The target is a bacterial phage integrase, or possibly one domain of it: MTPLRQRMLEDMGIRNFAENTQLSYVQQVSAFARYFDRSPEELGPEQVRVYQSHLVQTKKLAPSSVGTATAALRFLYRVTLKRDWR

The starting binder is a nanobody, numbered sequentially along its chain rather than by an antibody scheme: DVQLVESGGGLVQPGGSLRLSCVASGFTVSSYNIGWVRQAPGKGLEWVSEIDSFDGIYYADSVKGRFAISRDNAKNTLYLQMNRLKPEDTAVYYCARGEIRGINIKYAGQGTQVTVSS

The two are predicted to dock like this:
Amino acid sequence: MTPLRQRMLEDMGIRNFAENTQLSYVQQVSAFARYFDRSPEELGPEQVRVYQSHLVQTKKLAPSSVGTATAALRFLYRVTLKRDWR
Amino acid sequence: DVQLVESGGGLVQPGGSLRLSCVASGFTVSSYNIGWVRQAPGKGLEWVSEIDSFDGIYYADSVKGRFAISRDNAKNTLYLQMNRLKPEDTAVYYCARGEIRGINIKYAGQGTQVTVSS
Repeated sequence: MTPLRQRMLEDMGIRNFAENTQLSYVQQVSAFARYFDRSPEELGPEQVRVYQSHLVQTKKLAPSSVGTATAALRFLYRVTLKRDWR
Repeated sequence: DVQLVESGGGLVQPGGSLRLSCVASGFTVSSYNIGWVRQAPGKGLEWVSEIDSFDGIYYADSVKGRFAISRDNAKNTLYLQMNRLKPEDTAVYYCARGEIRGINIKYAGQGTQVTVSS
């Protein structure tokens, strides 16, 4: 397990996230990392914006699915990585 | 210099097991999508498995439950544990980096032969 994934799981665990929510969030971050072929630590707000556009416009996912992906990435960058997220 | 070197192939009986290794150099295996593709005699490339930079793990349906991908970040090495091998698993197995599911593979090794035969 990468250190970043472990940190994110720990941060969600401290906040009493349900196990299914924790699994969903790490799966969403994995999909994001896979899309850019880079560690999320090397990515930023512009890559998140590009990815959200991809989910809506190319994959045409429902709003709830896009919302789940957005929440997972927001948690990663704001809580785990402690970065300013717009 | 990105290099990938596969090893661990061989001749095994149906139902047998092998563990493939892929030693990487020129990059950190934990920072990229890395995985396995295979080519059976006279066939095109088939995606087998991959692991992403956030430890997401993916398998082709034909190998789910039988194969296990892993990596050792300290050794910069990717593994494929292959159990309950079948004759249709006979192929040259390549370690690959990039968009492994398709034609957009950026780097691959020389391959290691796996032969499953009675």

The site combines helical surface with loops at the target's Met1–Thr2 and Asp37–Ser39. The binder's Phe54 lies against the helices, its Asn33 and Glu50 meet target Arg34, and its Asp55 reaches the target's amino terminus. All structures and outcomes here are computed predictions, with no binding measured. Each round makes one or more swaps in the best design so far, called the template.

What does I57T do, in the binder's second variable loop? It ranks higher and becomes the template. Neither isoleucine nor the smaller, polar threonine keeps a steady contact with the target, so the contacts leave this gain unexplained.

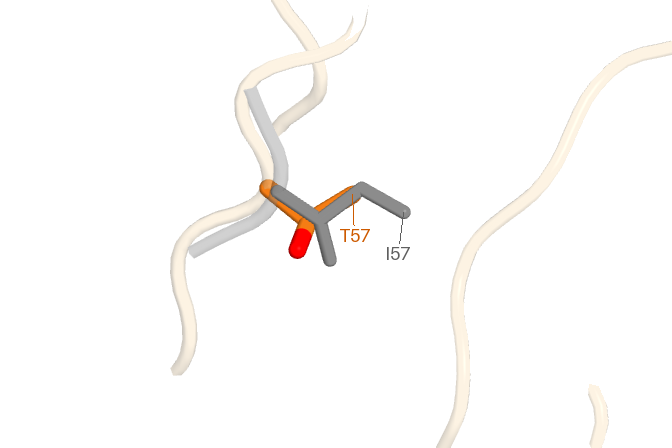
I57T, with the old side chain gray and the new orange; target residues, blue in close-ups, are too distant to appear. These views use one predicted model apiece and draw its polar contacts as dashes; a bond that most other predictions lack is treated as absent in the text.

How does D52T+F54W fare in the same loop? It ranks far lower. In the template, Asp52 rests against target Ser30 and Arg34, while Phe54 nestles among target Leu4, Arg5, Met8, Val26, Val29 and Ser30. The variant cannot be placed reliably. Tryptophan may be too bulky for that largely nonpolar patch, but losing the acid beside Arg34 could also matter.

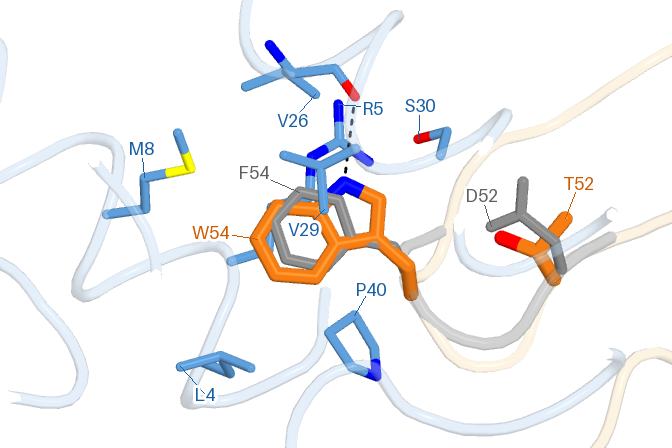
D52T+F54W, with target residues including Leu4, Met8, Val26 and Ser30.

What if aromatics replace aromatics, as in Y32W+F54Y? The predicted effect is strongly negative. Binder Trp32 keeps tyrosine's contact with target Asp37 and adds Arg38, while binder Tyr54 loses target Met8. A hydroxyl may be unwelcome among nonpolar side chains, although the two swaps cannot be judged separately.

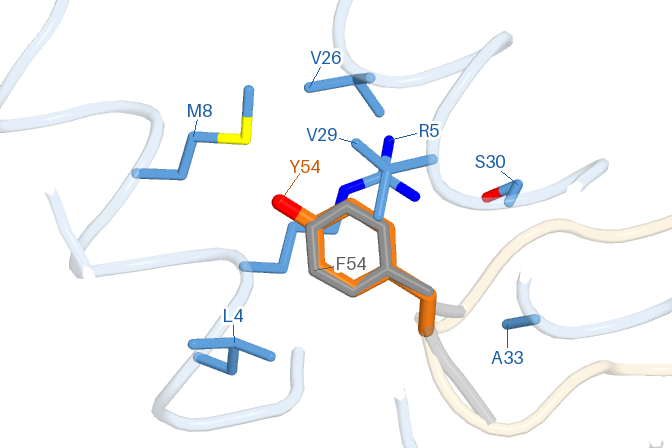
F54Y among target Leu4, Arg5, Met8, Val26 and Val29.

And S53Y+D55R, on either side of the binder's Phe54? This ranks far below the template. Ser53 normally hydrogen-bonds to the backbone of target Arg38, and Asp55 to that of Met1 and Thr2. With the swaps, no dependable binding arrangement emerges, perhaps through crowding, charge reversal or both.

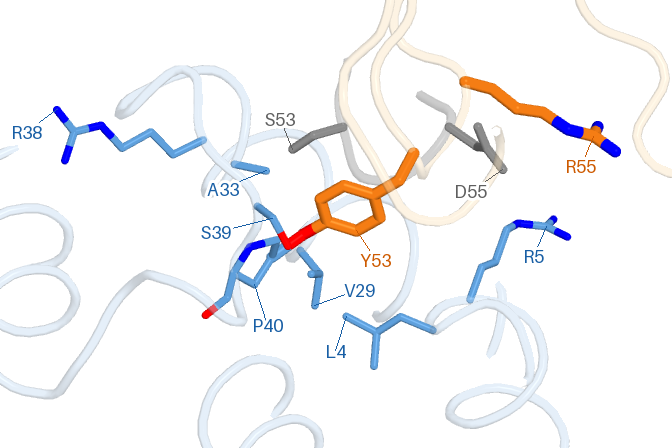
S53Y+D55R near target Arg5, Arg38, Ser39 and Pro40.

Where does E50M+F54L land? It ranks far lower, and its position on the target is uncertain. Methionine cannot reproduce Glu50's salt bridge to target Arg34, and leucine offers the helices less surface than a phenyl ring. Either loss could be responsible.

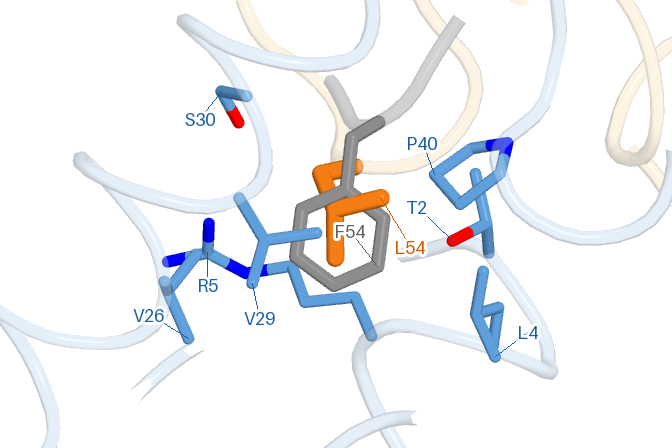
F54L with target Leu4, Arg5, Val26 and Val29.

What happens with E50Q alone? The predicted effect is negative. Glutamine has nearly glutamate's shape but no charge, and the salt bridge to target Arg34 dwindles to a glancing contact. Binder Tyr58 gains a hydrogen bond to that arginine, apparently too little to replace the charge pair.

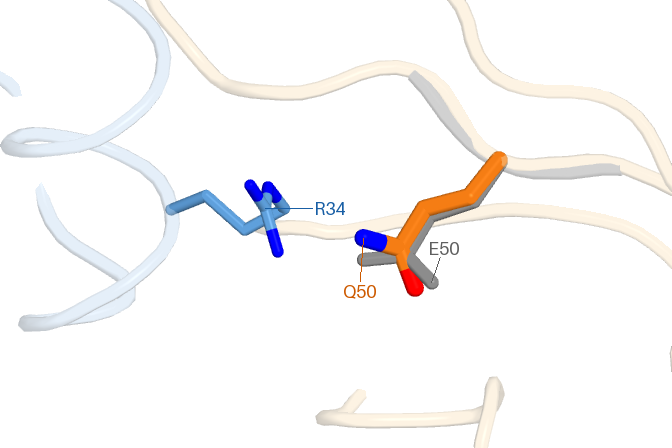
E50Q beside target Arg34.

What comes of trimming two serines with S31G+S53A? The design ranks higher, and both swaps join I57T in the template. Binder position 31 only grazes the target, before and after. Ala53 gives up serine's hydrogen bond to the target's Arg38 backbone and instead rests against Arg38 as well as Ser39. A methyl group may suit this spot, being cheaper to remove from water than a hydroxyl, but glycine's backbone freedom could contribute too.

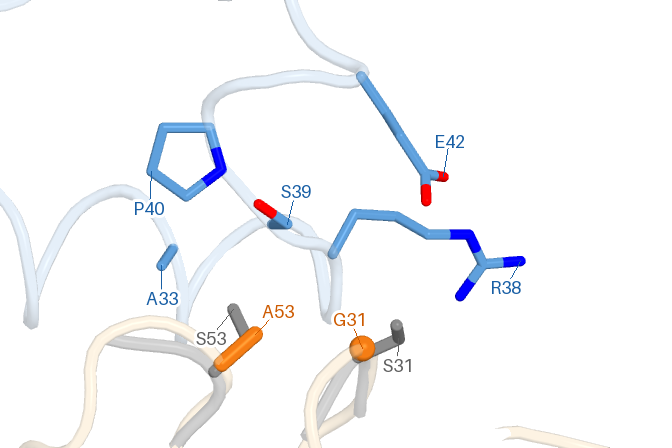
S31G+S53A alongside target Arg38, Ser39, Pro40 and Glu42.

How does A53Q+D55W compare with this template? It ranks far lower. Ala53's compact fit against target Arg38 and Ser39, and Asp55's bonds to target Met1 and Thr2, give way to a complex that cannot be modelled with confidence. Both replacements are larger, so lack of room is a plausible cause.

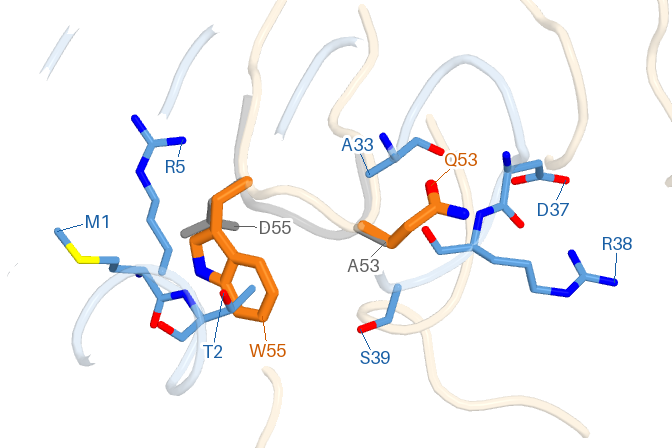
A53Q+D55W laid onto the earlier design's pose, near target Met1, Thr2, Arg38 and Ser39.

What about D55M by itself? Its predicted effect is negative. Methionine touches target Pro3, but the packing and backbone hydrogen bonds at Met1 and Thr2 disappear. The exposed backbone there seems to prefer a short, strong hydrogen-bond acceptor to a greasy chain.

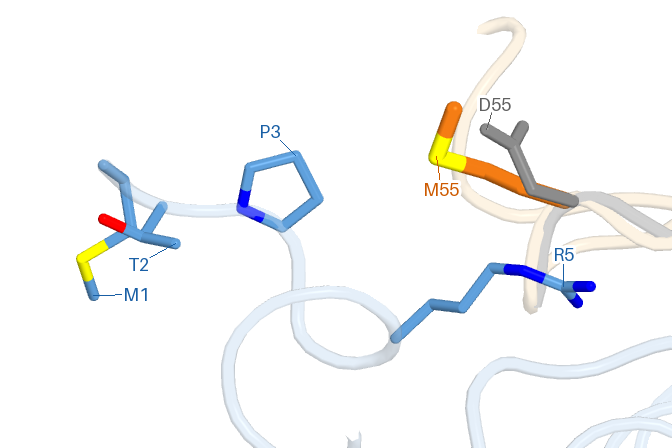
D55M with target Met1, Thr2, Pro3 and Arg5.

Does G31N+R101S move the ranking? It stays about level, so the template is unchanged. Asn31, like glycine, only brushes the target. Ser101, in the binder's third variable loop, removes a positive charge from beside target Arg34 and scarcely reaches it. Any relief of repulsion may be small, or offset by the other swap.

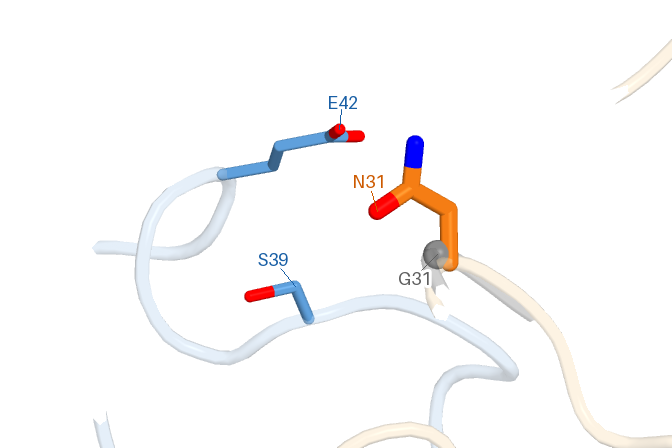
G31N near target Ser39 and Glu42.

What would you expect from N33D+R101G? The predicted effect is strongly negative, with no trustworthy placement of the binder. In the template, Asn33 packs against target Arg34 and Asp37 and hydrogen-bonds to the Arg34 backbone. Aspartate lacks asparagine's amide donor, which may break that bond. Gly101 removes the like charge near Arg34, but could also loosen its own loop.

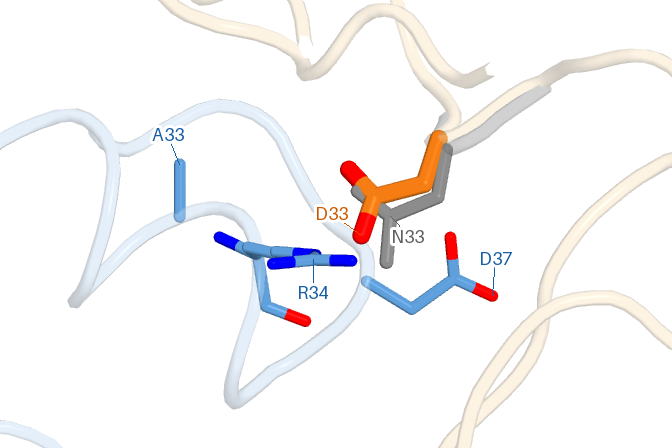
N33D laid onto the earlier design's pose, beside target Ala33, Arg34 and Asp37.

Suppose two charges trade places, as in E50R+R101E? The result ranks far lower. Arg50 puts a positive charge against target Arg34 where the salt bridge used to be, and Glu101 finds no lasting partner. Binder Glu99 does pair with Arg34, but binder Asn33 loses its packing and its bond to that residue's backbone. A salt bridge elsewhere appears not to compensate for disturbing this cluster.

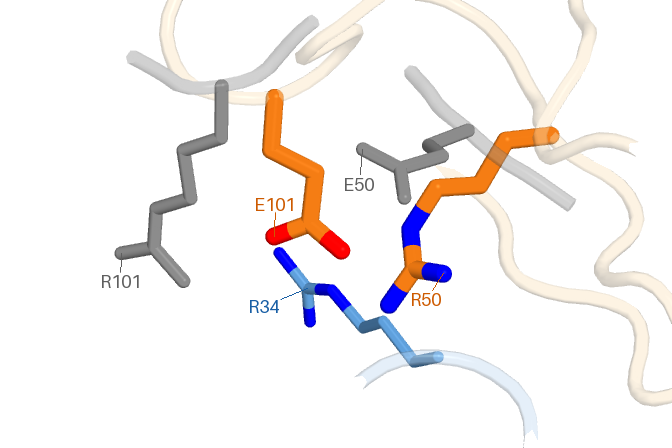
E50R+R101E around target Arg34.

How about N33T+R101D? It ranks far beneath the template. Thr33 keeps the hydrogen bond from its own backbone to target Asp37, but loses asparagine's packing and its bond to the Arg34 backbone. Asp101 removes the like charge near target Arg34 without gaining a steady contact. Threonine's shorter reach is a likely culprit, though the pair does not isolate it.

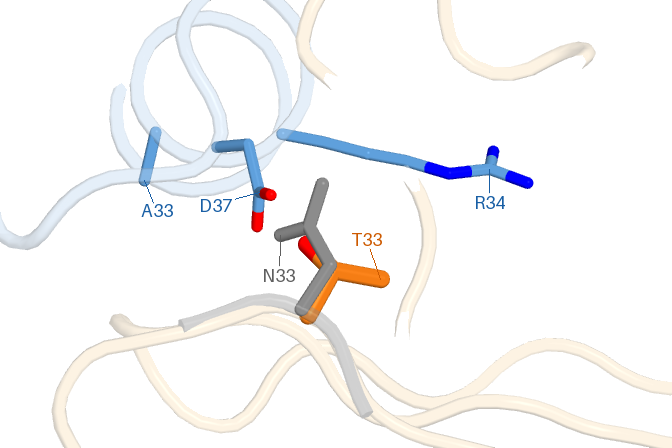
N33T with target Ala33, Arg34 and Asp37.

Which way does Y32R+R101S go? The predicted effect is positive, and both swaps enter the template. Where Tyr32 leans on target Arg38, Arg32 lies against the oppositely charged Asp37, although it also sits near Arg38's positive charge. Ser101 again removes a like charge from beside target Arg34. Better charge matching may explain the gain, but neither swap is tested alone, so the credit belongs to the pair.

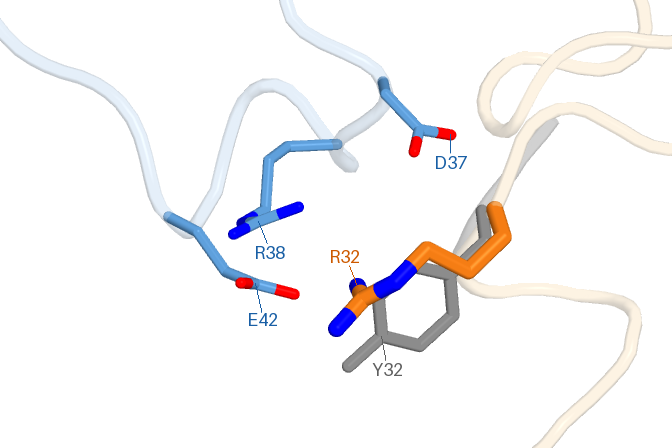
Y32R near target Asp37, Arg38 and Glu42.

What follows from N33G+F54R? It ranks far lower, and no reliable complex is predicted. Glycine deletes the side chain that holds target Arg34 and Asp37. Arginine brings a charge to the largely nonpolar target patch around the binder's Phe54, which in this template also includes Pro40. Either change might undo the interface.

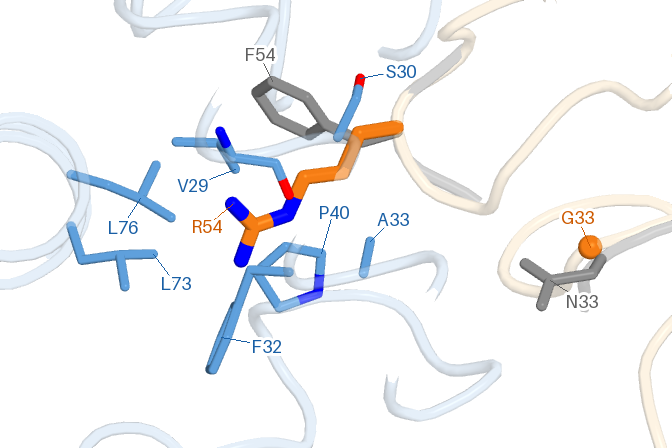
N33G+F54R laid onto the earlier design's pose, with target Val29, Ser30, Ala33 and Pro40.

What difference does one extra methylene make, in N33Q? The variant ranks lower. Gln33 retains its packing and backbone bond with target Asp37 but loses Arg34. Elsewhere, binder Arg32 gains contact with target Arg38, while Ala53 lets go of target Ser39 and Asp55 of target Met1. Since the amide is preserved, length seems to matter, perhaps by nudging the binder out of position.

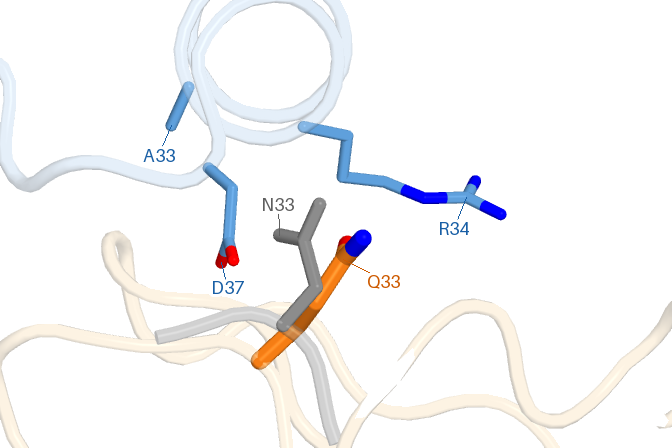
N33Q beside target Ala33, Arg34 and Asp37.

And what of F54W+G56L? The predicted effect is strongly negative. The template has Phe54 seated against the target's helices and Gly56 bonded through its backbone to target Ser30, whereas the variant has no convincing placement. Both designs containing Trp54 fare badly, which suggests crowding, but each carries another swap, and here leucine could strain a turn suited to glycine.

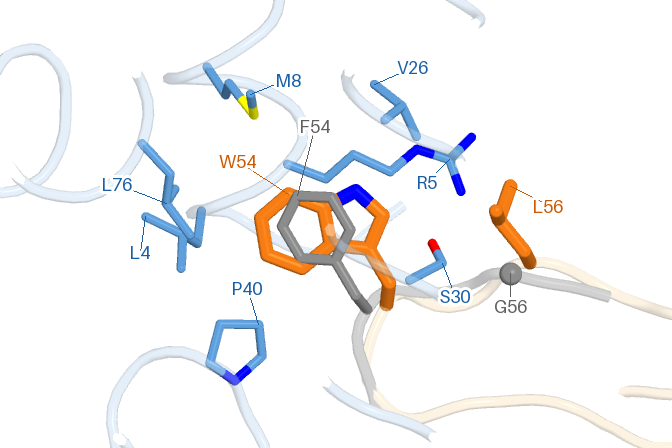
F54W+G56L with target Leu4, Arg5, Met8, Val26 and Ser30.

The best design carries S31G+Y32R+S53A+I57T+R101S, ranks far higher than the start and has a confidently predicted interface: DVQLVESGGGLVQPGGSLRLSCVASGFTVSGRNIGWVRQAPGKGLEWVSEIDAFDGTYYADSVKGRFAISRDNAKNTLYLQMNRLKPEDTAVYYCARGEISGINIKYAGQGTQVTVSS

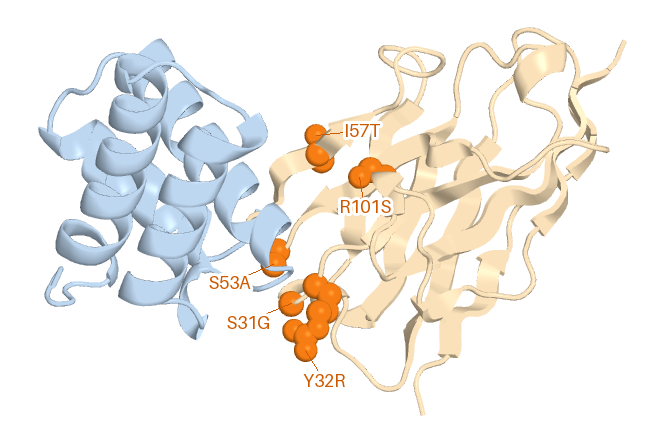
The final complex, with the target pale blue, the binder pale orange and side chains that differ from the start as orange spheres.

So what does this target want? The predictions favor a binder with phenylalanine at 54 against the target's Leu4, Met8, Val26 and Val29, although every replacement of that ring comes with a second swap. Single swaps give clearer support to three polar anchors: Asn33 for target Arg34 and Asp37, Glu50 for the charge of Arg34, and Asp55 for the backbone of Met1 and Thr2. The binder's Asp52, Gly56 and Tyr58 complete the contacts around target Ser30 and Arg34.

Around that core, the predictions favor small residues at binder positions 31 and 53 together, arginine at 32 paired with serine at 101, and threonine at 57. They argue against neutralizing or reversing the acids at 50 and 55, altering the length or amide of Asn33, and adding bulk across positions 53 to 56.